# Minibinder variants against hydroxypyruvate isomerase

The target was a bacterial hydroxypyruvate isomerase, possibly a single domain of the enzyme. Its site comprised a helix bearing hydrophobic and basic side chains, a neighbouring strand and nearby loops.

Target sequence: MLRFSANLSMLFGEYDFLARFEKAAQCGFRGVEFMFPYDYDIEELKQVLASNKLEHTLHNLPAGDWAAGERGIACIPGREEEFRDGVAAAIRYARALGNKKINCLVGR

Starting 67-residue binder: MRLIEKDPKPDHSEVRVTDLETGASAVAIAKSDDHLVNKATEAILIVLFDPNLKPGETVDFTNEADQ

Predicted complex (target, then binder):
């Protein structure tokens, strides 16, 4: 059976992030993806996924200062420790939430 | 680009990094969470920056799991 994931970084932007999970479930999605979960506690994300019967299917490595326009740090000399720390955070969230896919923005 | 972590087995985890534009990939195994982060980081950097890795090729360094 095919299942489609809602990208909560792109859809339901009129709602606060955690409220978007319910909106996706109400639209019939059974999976969600989003870019940067790192400002939210893992237990809070687990709860909102479970209460809406959603599977977390993809999130991104930290990509630098998003508000300042950064879009990936893998290619930036001198930020290698920051990049490795981002990989660690992304894997920790992926294991805790059951997600098997992490996206890396390369930057341009 | 996407990191794909296969389901962990009791004594190790596998990771595959694929560049979705080129199809190039790198596969590694780690026997601890600390090694997994290091292996995933190395795999990402190889897929992104190794000039010898051709489109569609896979680098396999699963025999380096003891590092």
């Amino acid at each position: 059976m095919l299942r489609f994931s809602a990208n909560l970084s792109m859809l339901f932007g009129e709602y606060d992030f955690l409220a978007r999970f319910e909106k996706a479930a109400q639209c019939g999605f059974r999976g969600v993806e989003f870019m940067f979960p790192y400002d939210y506690d893992i237990e809070e994300l687990k709860q909102v996924l479970a209460s809406n019967k959603l599977e977390h299917t993809l999130h991104n490595l930290p990509a630098g200062d998003w508000a300042a326009g950064e879009r990936g740090i893998a290619c930036i000399p001198g930020r290698e420790e920051e990049f490795r720390d981002g990989v660690a955070a992304a894997i920790r969230y992926a294991r805790a939430l059951g997600n098997k896919k992490i996206n890396c923005l390369v930057g341009r | 680009m996407r990191l794909i972590e296969k389901d962990p087995k009791p004594d190790h985890s596998e990771v595959r990094v694929t560049d979705l534009e080129t199809g190039a990939s790198a596969v590694a195994i780690a026997k601890s969470d600390d090694h997994l982060v290091n292996k995933a980081t190395e795999a990402i950097l190889i897929v992104l920056f190794d000039p010898n890795l051709k489109p569609g090729e896979t680098v396999d360094f699963t025999n380096e799991a003891d590092q």

All structures and binding outcomes here were computed, and none was measured in an assay. Each candidate carried one mutation of the incumbent, the best design up to that point, and was compared with it. Mutations were always in the binder.

## The first strand and the helix

The first candidate changed arginine 2 to leucine in the binder's first strand, where Arg2 grazed target Ile102 and Asn103. The predicted verdict was an equivalent binder, so the starting design stayed. Leu2 formed a backbone hydrogen bond with target Cys104 and lay against it and Val106, with no evident net benefit.

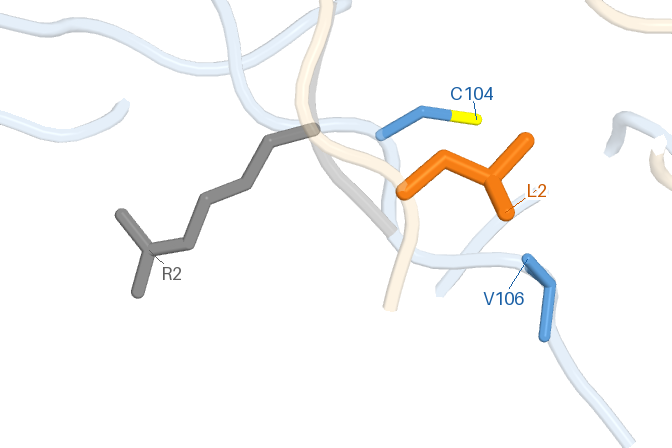
Arginine 2 to leucine, with the old side chain gray, the new one orange, and target Cys104 and Val106 blue. In every panel, a dashed line is a polar contact in that particular model; the discussion ignores those that don't recur across predictions.

Aspartate 33 to glutamate altered a helix residue salt-bridged to target Arg95. With this mutation, binding was predicted to be better, and the candidate became the incumbent. Glu33 kept the bridge, while binder Glu5 reached target Arg95 and binder Thr41 reached target Arg84. The extra methylene may have let the charges pair with the binder better seated.

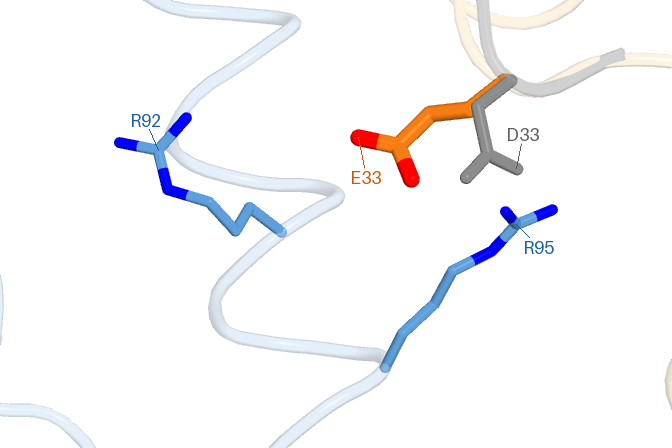
Aspartate 33 to glutamate, with target Arg92 and Arg95.

Phenylalanine 49 to tyrosine modified a helix residue resting on target loop residues Ala74 and Cys75. Computed binding was weaker, and Phe49 stayed. Tyr49 retained only Cys75, and the binder's helix lost contacts with target Phe83 and Arg84. The added hydroxyl perhaps fitted poorly against the loop and nudged the helix away.

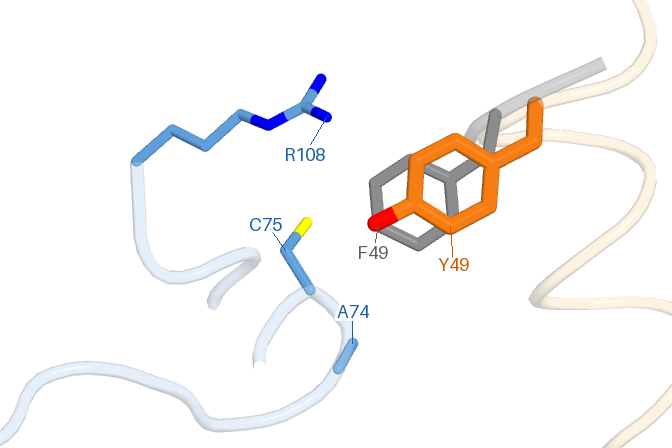
Phenylalanine 49 to tyrosine, with target Ala74, Cys75 and Arg108.

Proline 8 to phenylalanine changed a first-strand residue with no persistent target contact. Predicted affinity seemed about the same, and the incumbent stood. Phe8 met target Ile91, Ala94 and Arg95, but the strand pairing rearranged and binder Leu3 lost its backbone bond to target Ile102. Gains and losses may have cancelled.

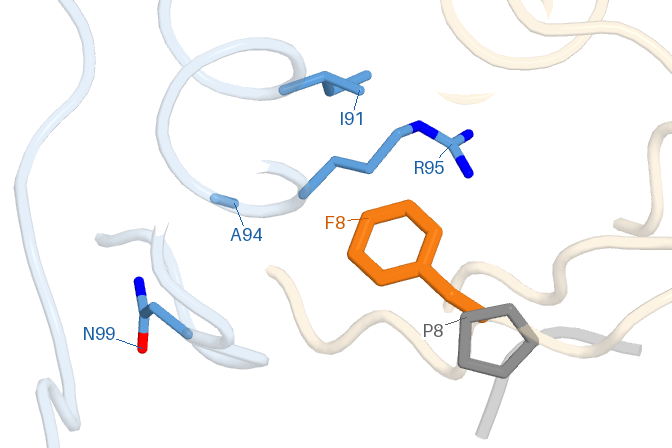
Proline 8 to phenylalanine, with target Ile91, Ala94, Arg95 and Asn99.

Arginine 2 to leucine recurred on the Glu33 incumbent, where Arg2 lay against target Leu58 and Lys101. The modelled verdict was an equivalent binder, which was not kept. Leu2 contacted target Val106 and took over the backbone bond to target Cys104 from binder Met1, apparently more an exchange than a gain.

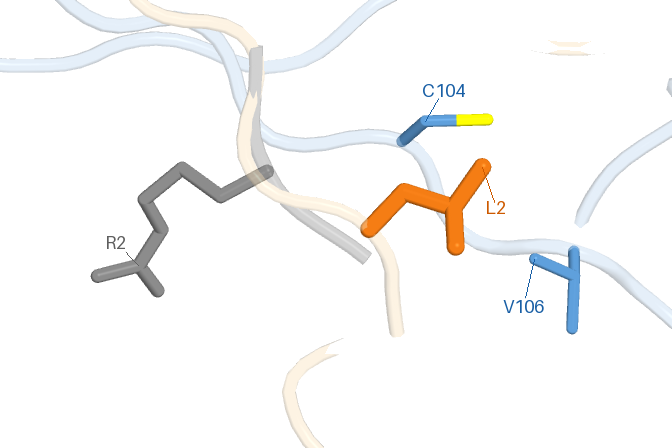
Arginine 2 to leucine, with target Cys104 and Val106.

Threonine 41 to valine replaced a hydroxyl with a methyl where the binder's helix met target Phe83 and Arg84. Binding was expected to be poorer, so Thr41 remained. Val41 added target Val87, but the pose shifted, separating binder Glu5 from target Arg95 and binder Leu45 from target Phe83. Those losses probably outweighed the extra hydrophobic contact.

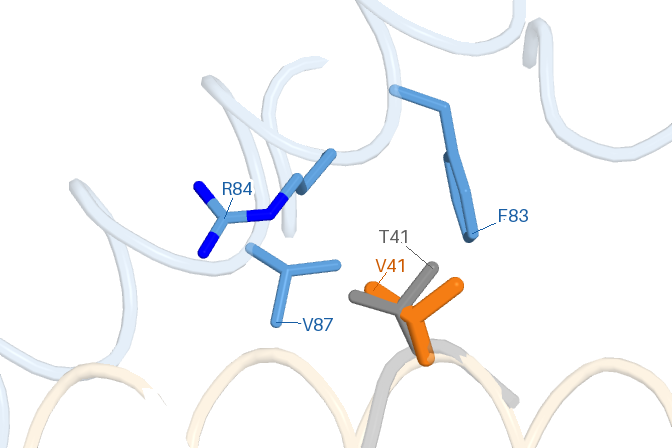
Threonine 41 to valine, with target Phe83, Arg84 and Val87.

## The loops and the strand pairing

Glutamate 21 to aspartate shortened a loop residue salt-bridged to target Arg108. Computed binding was essentially unaltered, and Glu21 stayed. Asp21 held no lasting contact, suggesting that this bridge contributed little.

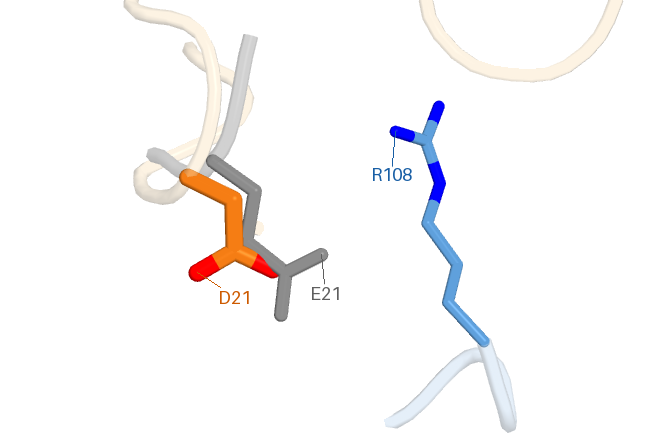
Glutamate 21 to aspartate, with target Arg108.

Lysine 6 to isoleucine changed a first-strand residue without a regular target partner. Predicted affinity was higher, and the mutation was carried forward. Ile6 settled against target Ile91 and formed a backbone bond with target Lys100, while binder Ile4 reached target Leu61. Being hydrophobic and beta-branched, isoleucine plausibly both covered Ile91 and favored the extended backbone needed for pairing.

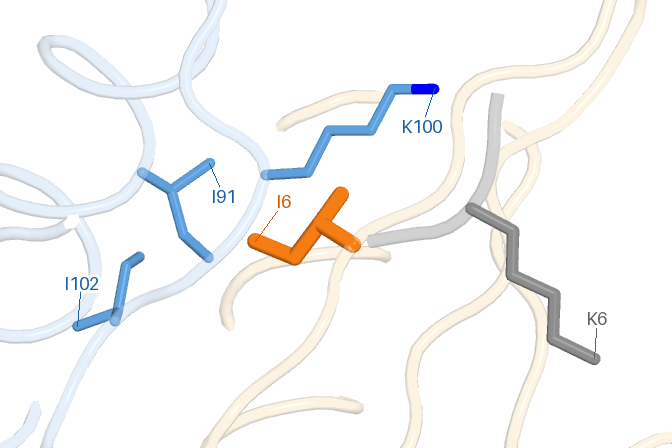
Lysine 6 to isoleucine, with target Ile91, Lys100 and Ile102.

Leucine 3 to valine trimmed a strand residue that only brushed target Leu58, Lys101 and Ile102. The predicted verdict was an impaired binder, and Leu3 stayed. Val3 touched target Asn103, but the backbone bonds from binder Arg2 and Ile4 to target Cys104 and Ile102 disappeared. Disturbed strand pairing was the likely cost.

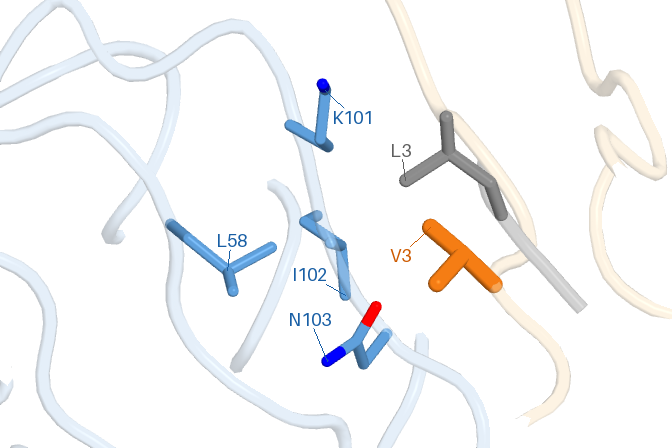
Leucine 3 to valine, with target Leu58, Lys101, Ile102 and Asn103.

Proline 55 to arginine changed a loop residue that did not engage the target. Binding was expected to be comparable, and the incumbent stood. Arg55 found no partner either, consistent with a position outside the interface.

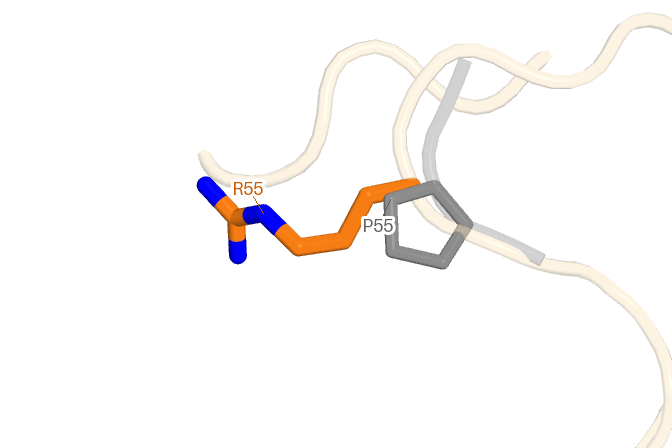
Proline 55 to arginine, with no target residue near enough to draw.

Isoleucine 6 to proline replaced the residue touching target Ile91 and bonded to target Lys100. Computed binding was far weaker, so Ile6 remained. Pro6 kept neither interaction. Proline lacks a backbone amide hydrogen and fits paired strands poorly, which probably compounded the loss of hydrophobic cover.

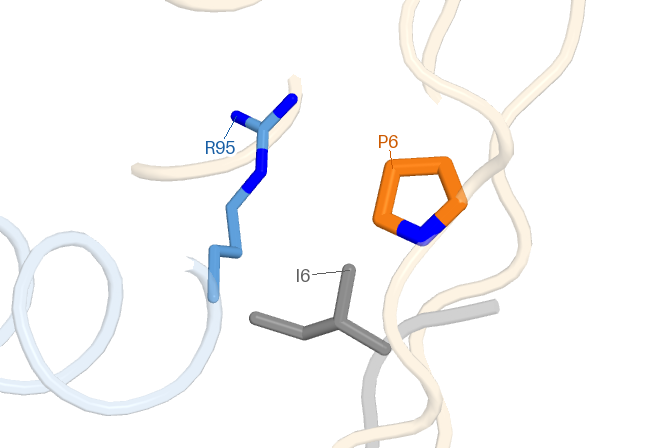
Isoleucine 6 to proline, with target Arg95.

Isoleucine 4 to glutamate altered a strand residue that lay against target Leu61 and Ile102 and paired with the latter's backbone. Predicted affinity was lower, and Ile4 stayed. Glu4 preserved the Ile102 interactions but lost Leu61, suggesting that a carboxylate was ill suited to this hydrophobic patch.

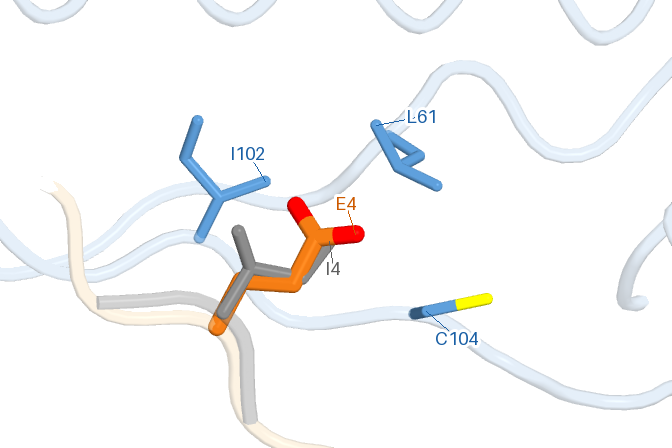
Isoleucine 4 to glutamate, with target Leu61, Ile102 and Cys104.

Methionine 1 to glutamate changed the amino-terminal residue, which rested on target Asn103. The modelled verdict was an impaired binder, and Met1 stayed. Glu1 merely skimmed target Leu105, perhaps because a charged side chain preferred solvent to the surface methionine had covered.

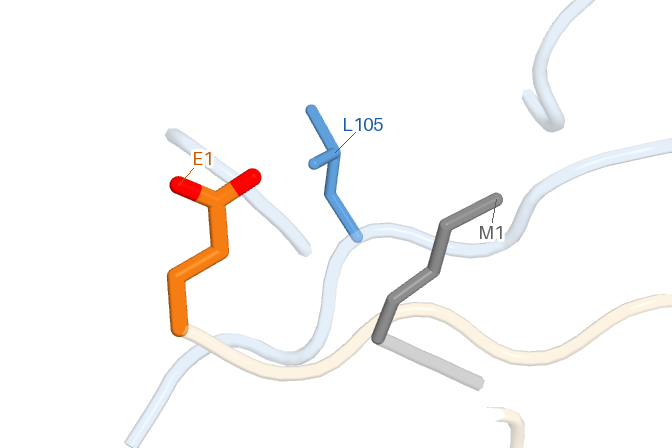
Methionine 1 to glutamate, with target Leu105.

## The target's helix face and strand edge

Leucine 45 to tyrosine enlarged a helix residue in marginal contact with target Ala74 and Phe83. Binding was predicted to be better, making this candidate the incumbent. Tyr45 sat against Phe83, its larger aromatic ring probably spanning a gap that leucine had filled only loosely.

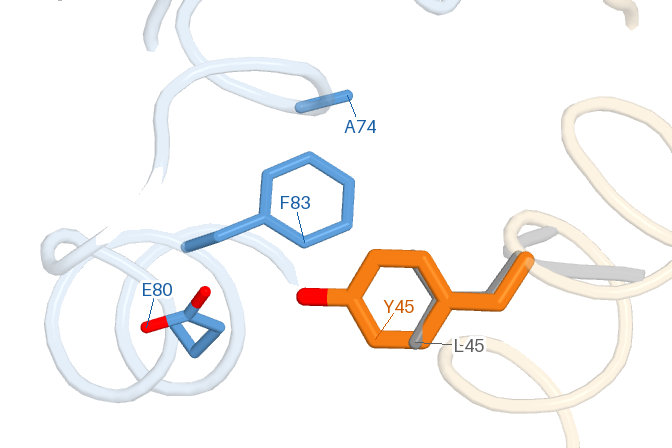
Leucine 45 to tyrosine, with target Ala74, Glu80 and Phe83.

Isoleucine 4 to glutamate recurred on the Tyr45 incumbent, with Ile4 still engaging target Leu61 and Ile102. Computed binding was far weaker, and the candidate was dropped. Glu4 touched target Lys101 instead, the backbone pairing slipped, and binder Ile6 left target Ile91. The same chemical mismatch apparently disrupted more of the strand this time.

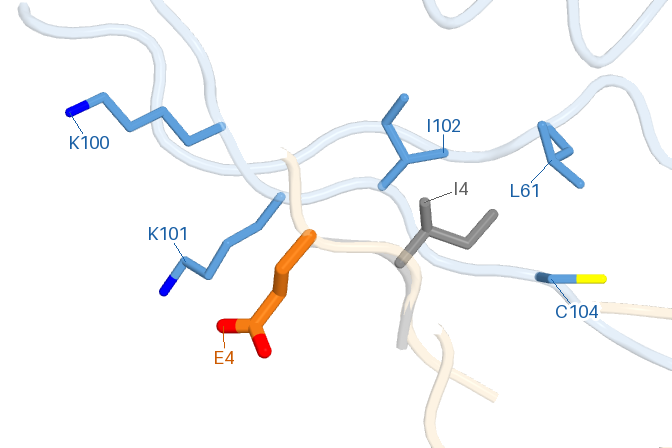
Isoleucine 4 to glutamate, with target Leu61, Lys100, Lys101, Ile102 and Cys104.

Proline 8 to phenylalanine also recurred, with Pro8 now grazing target Lys100. Predicted affinity was higher, and Phe8 was carried forward. It contacted target Ile91, Lys100 and Ile102 and bonded to the Lys100 backbone. The strand changed register, pairing binder Arg2 and Ile4 with target Val106 and Cys104. Since this mutation had earlier been neutral, its benefit may have depended on binder Ile6 or Tyr45, both acquired in between.

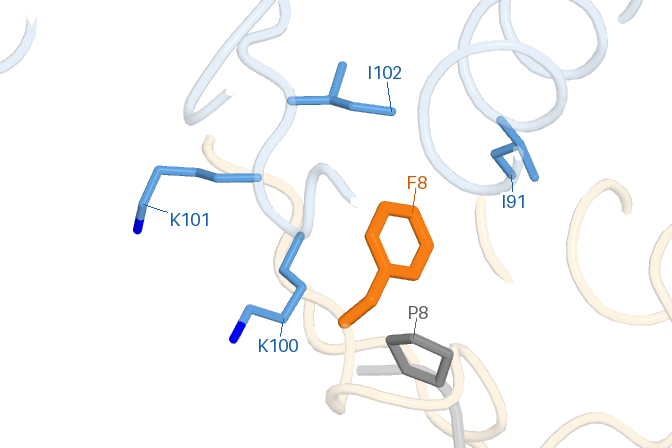
Proline 8 to phenylalanine, with target Ile91, Lys100, Lys101 and Ile102.

Arginine 2 to leucine was then made on the Phe8 incumbent, where Arg2 touched target Val106 and bonded to its backbone. The predicted verdict was an improved binder, which became the incumbent. Leu2 bonded to target Cys104 and lay against it and Val106, while binder Ile4 regained target Leu61 and Ile102. Leu2 had made the same contacts when it was neutral, so the gain here plausibly came from restoring the earlier register with Ile6 and Phe8 present.

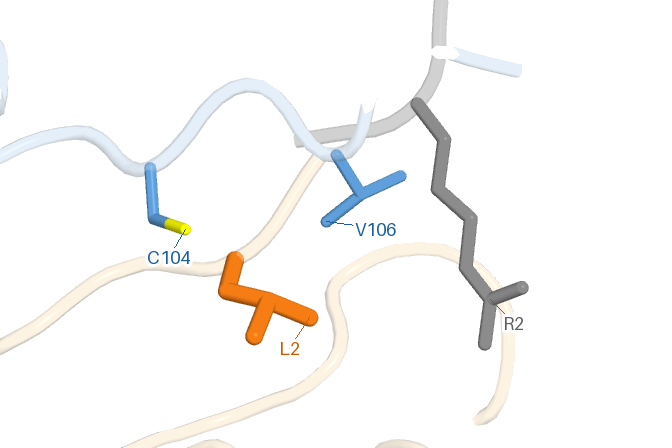
Arginine 2 to leucine, with target Cys104 and Val106.

## Polar positions in loop and helix

Asparagine 63 to glycine removed a loop side chain with no sustained target contact. Binding was expected to be comparable, and Asn63 stayed. Gly63 was likewise unengaged, which probably explained the lack of effect.

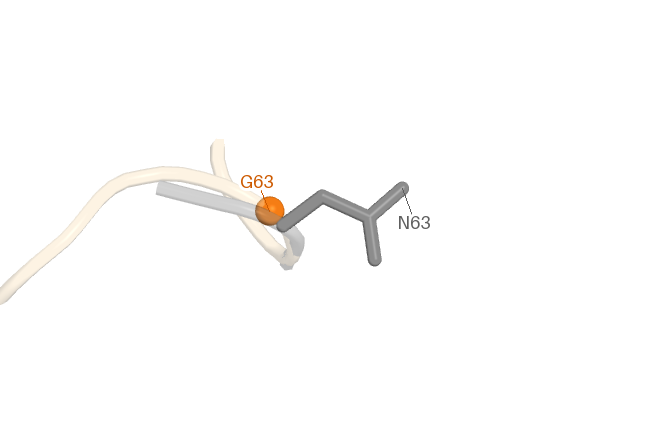
Asparagine 63 to glycine, with no target residue near enough to draw.

Asparagine 38 to aspartate put a charge on a helix residue hydrogen-bonded to target Arg84. Computed binding was essentially unaltered, and Asn38 stayed. Asp38 formed a salt bridge with Arg84, whose attraction may have been offset by the cost of shedding water.

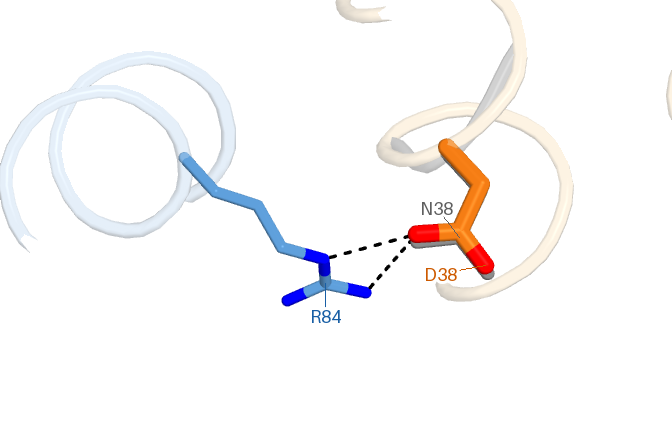
Asparagine 38 to aspartate, with target Arg84.

## The whole interface

The best design combined Leu2, Ile6, Phe8, Glu33 and Tyr45. It was predicted to bind far better than the start, and its interface was modelled with confidence.

Final sequence: MLLIEIDFKPDHSEVRVTDLETGASAVAIAKSEDHLVNKATEAIYIVLFDPNLKPGETVDFTNEADQ

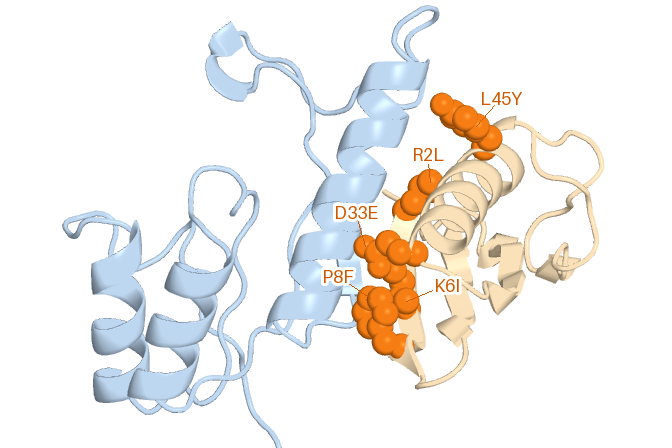
The final complex, with the target pale blue, the binder pale orange and the mutated side chains as orange spheres.

The predictions favored a binder strand paired with the target's backbone, joining binder positions 2, 4 and 6 to target Cys104, Ile102 and Lys100. Hydrophobic side chains suited this strand: Leu2 against target Val106, Ile4 against target Leu61, and Ile6 and Phe8 against target Ile91. Leu2 and Phe8 helped only once other mutations were in place.

On the binder's helix, the predictions favored glutamate at 33 opposite target Arg95, threonine at 41 and tyrosine at 45 against target Phe83, and phenylalanine at 49 beside target Cys75. Binder Leu36, Val37, Ile44 and Leu48 completed the hydrophobic face, and Asp34 bridged to target Arg84, though none was varied.

The predictions disfavored glutamate at binder positions 1 and 4, proline at 6, and even the conservative substitutions of valine at 3 or 41 and tyrosine at 49. The mutations tried at 21, 38, 55 and 63 made little computed difference.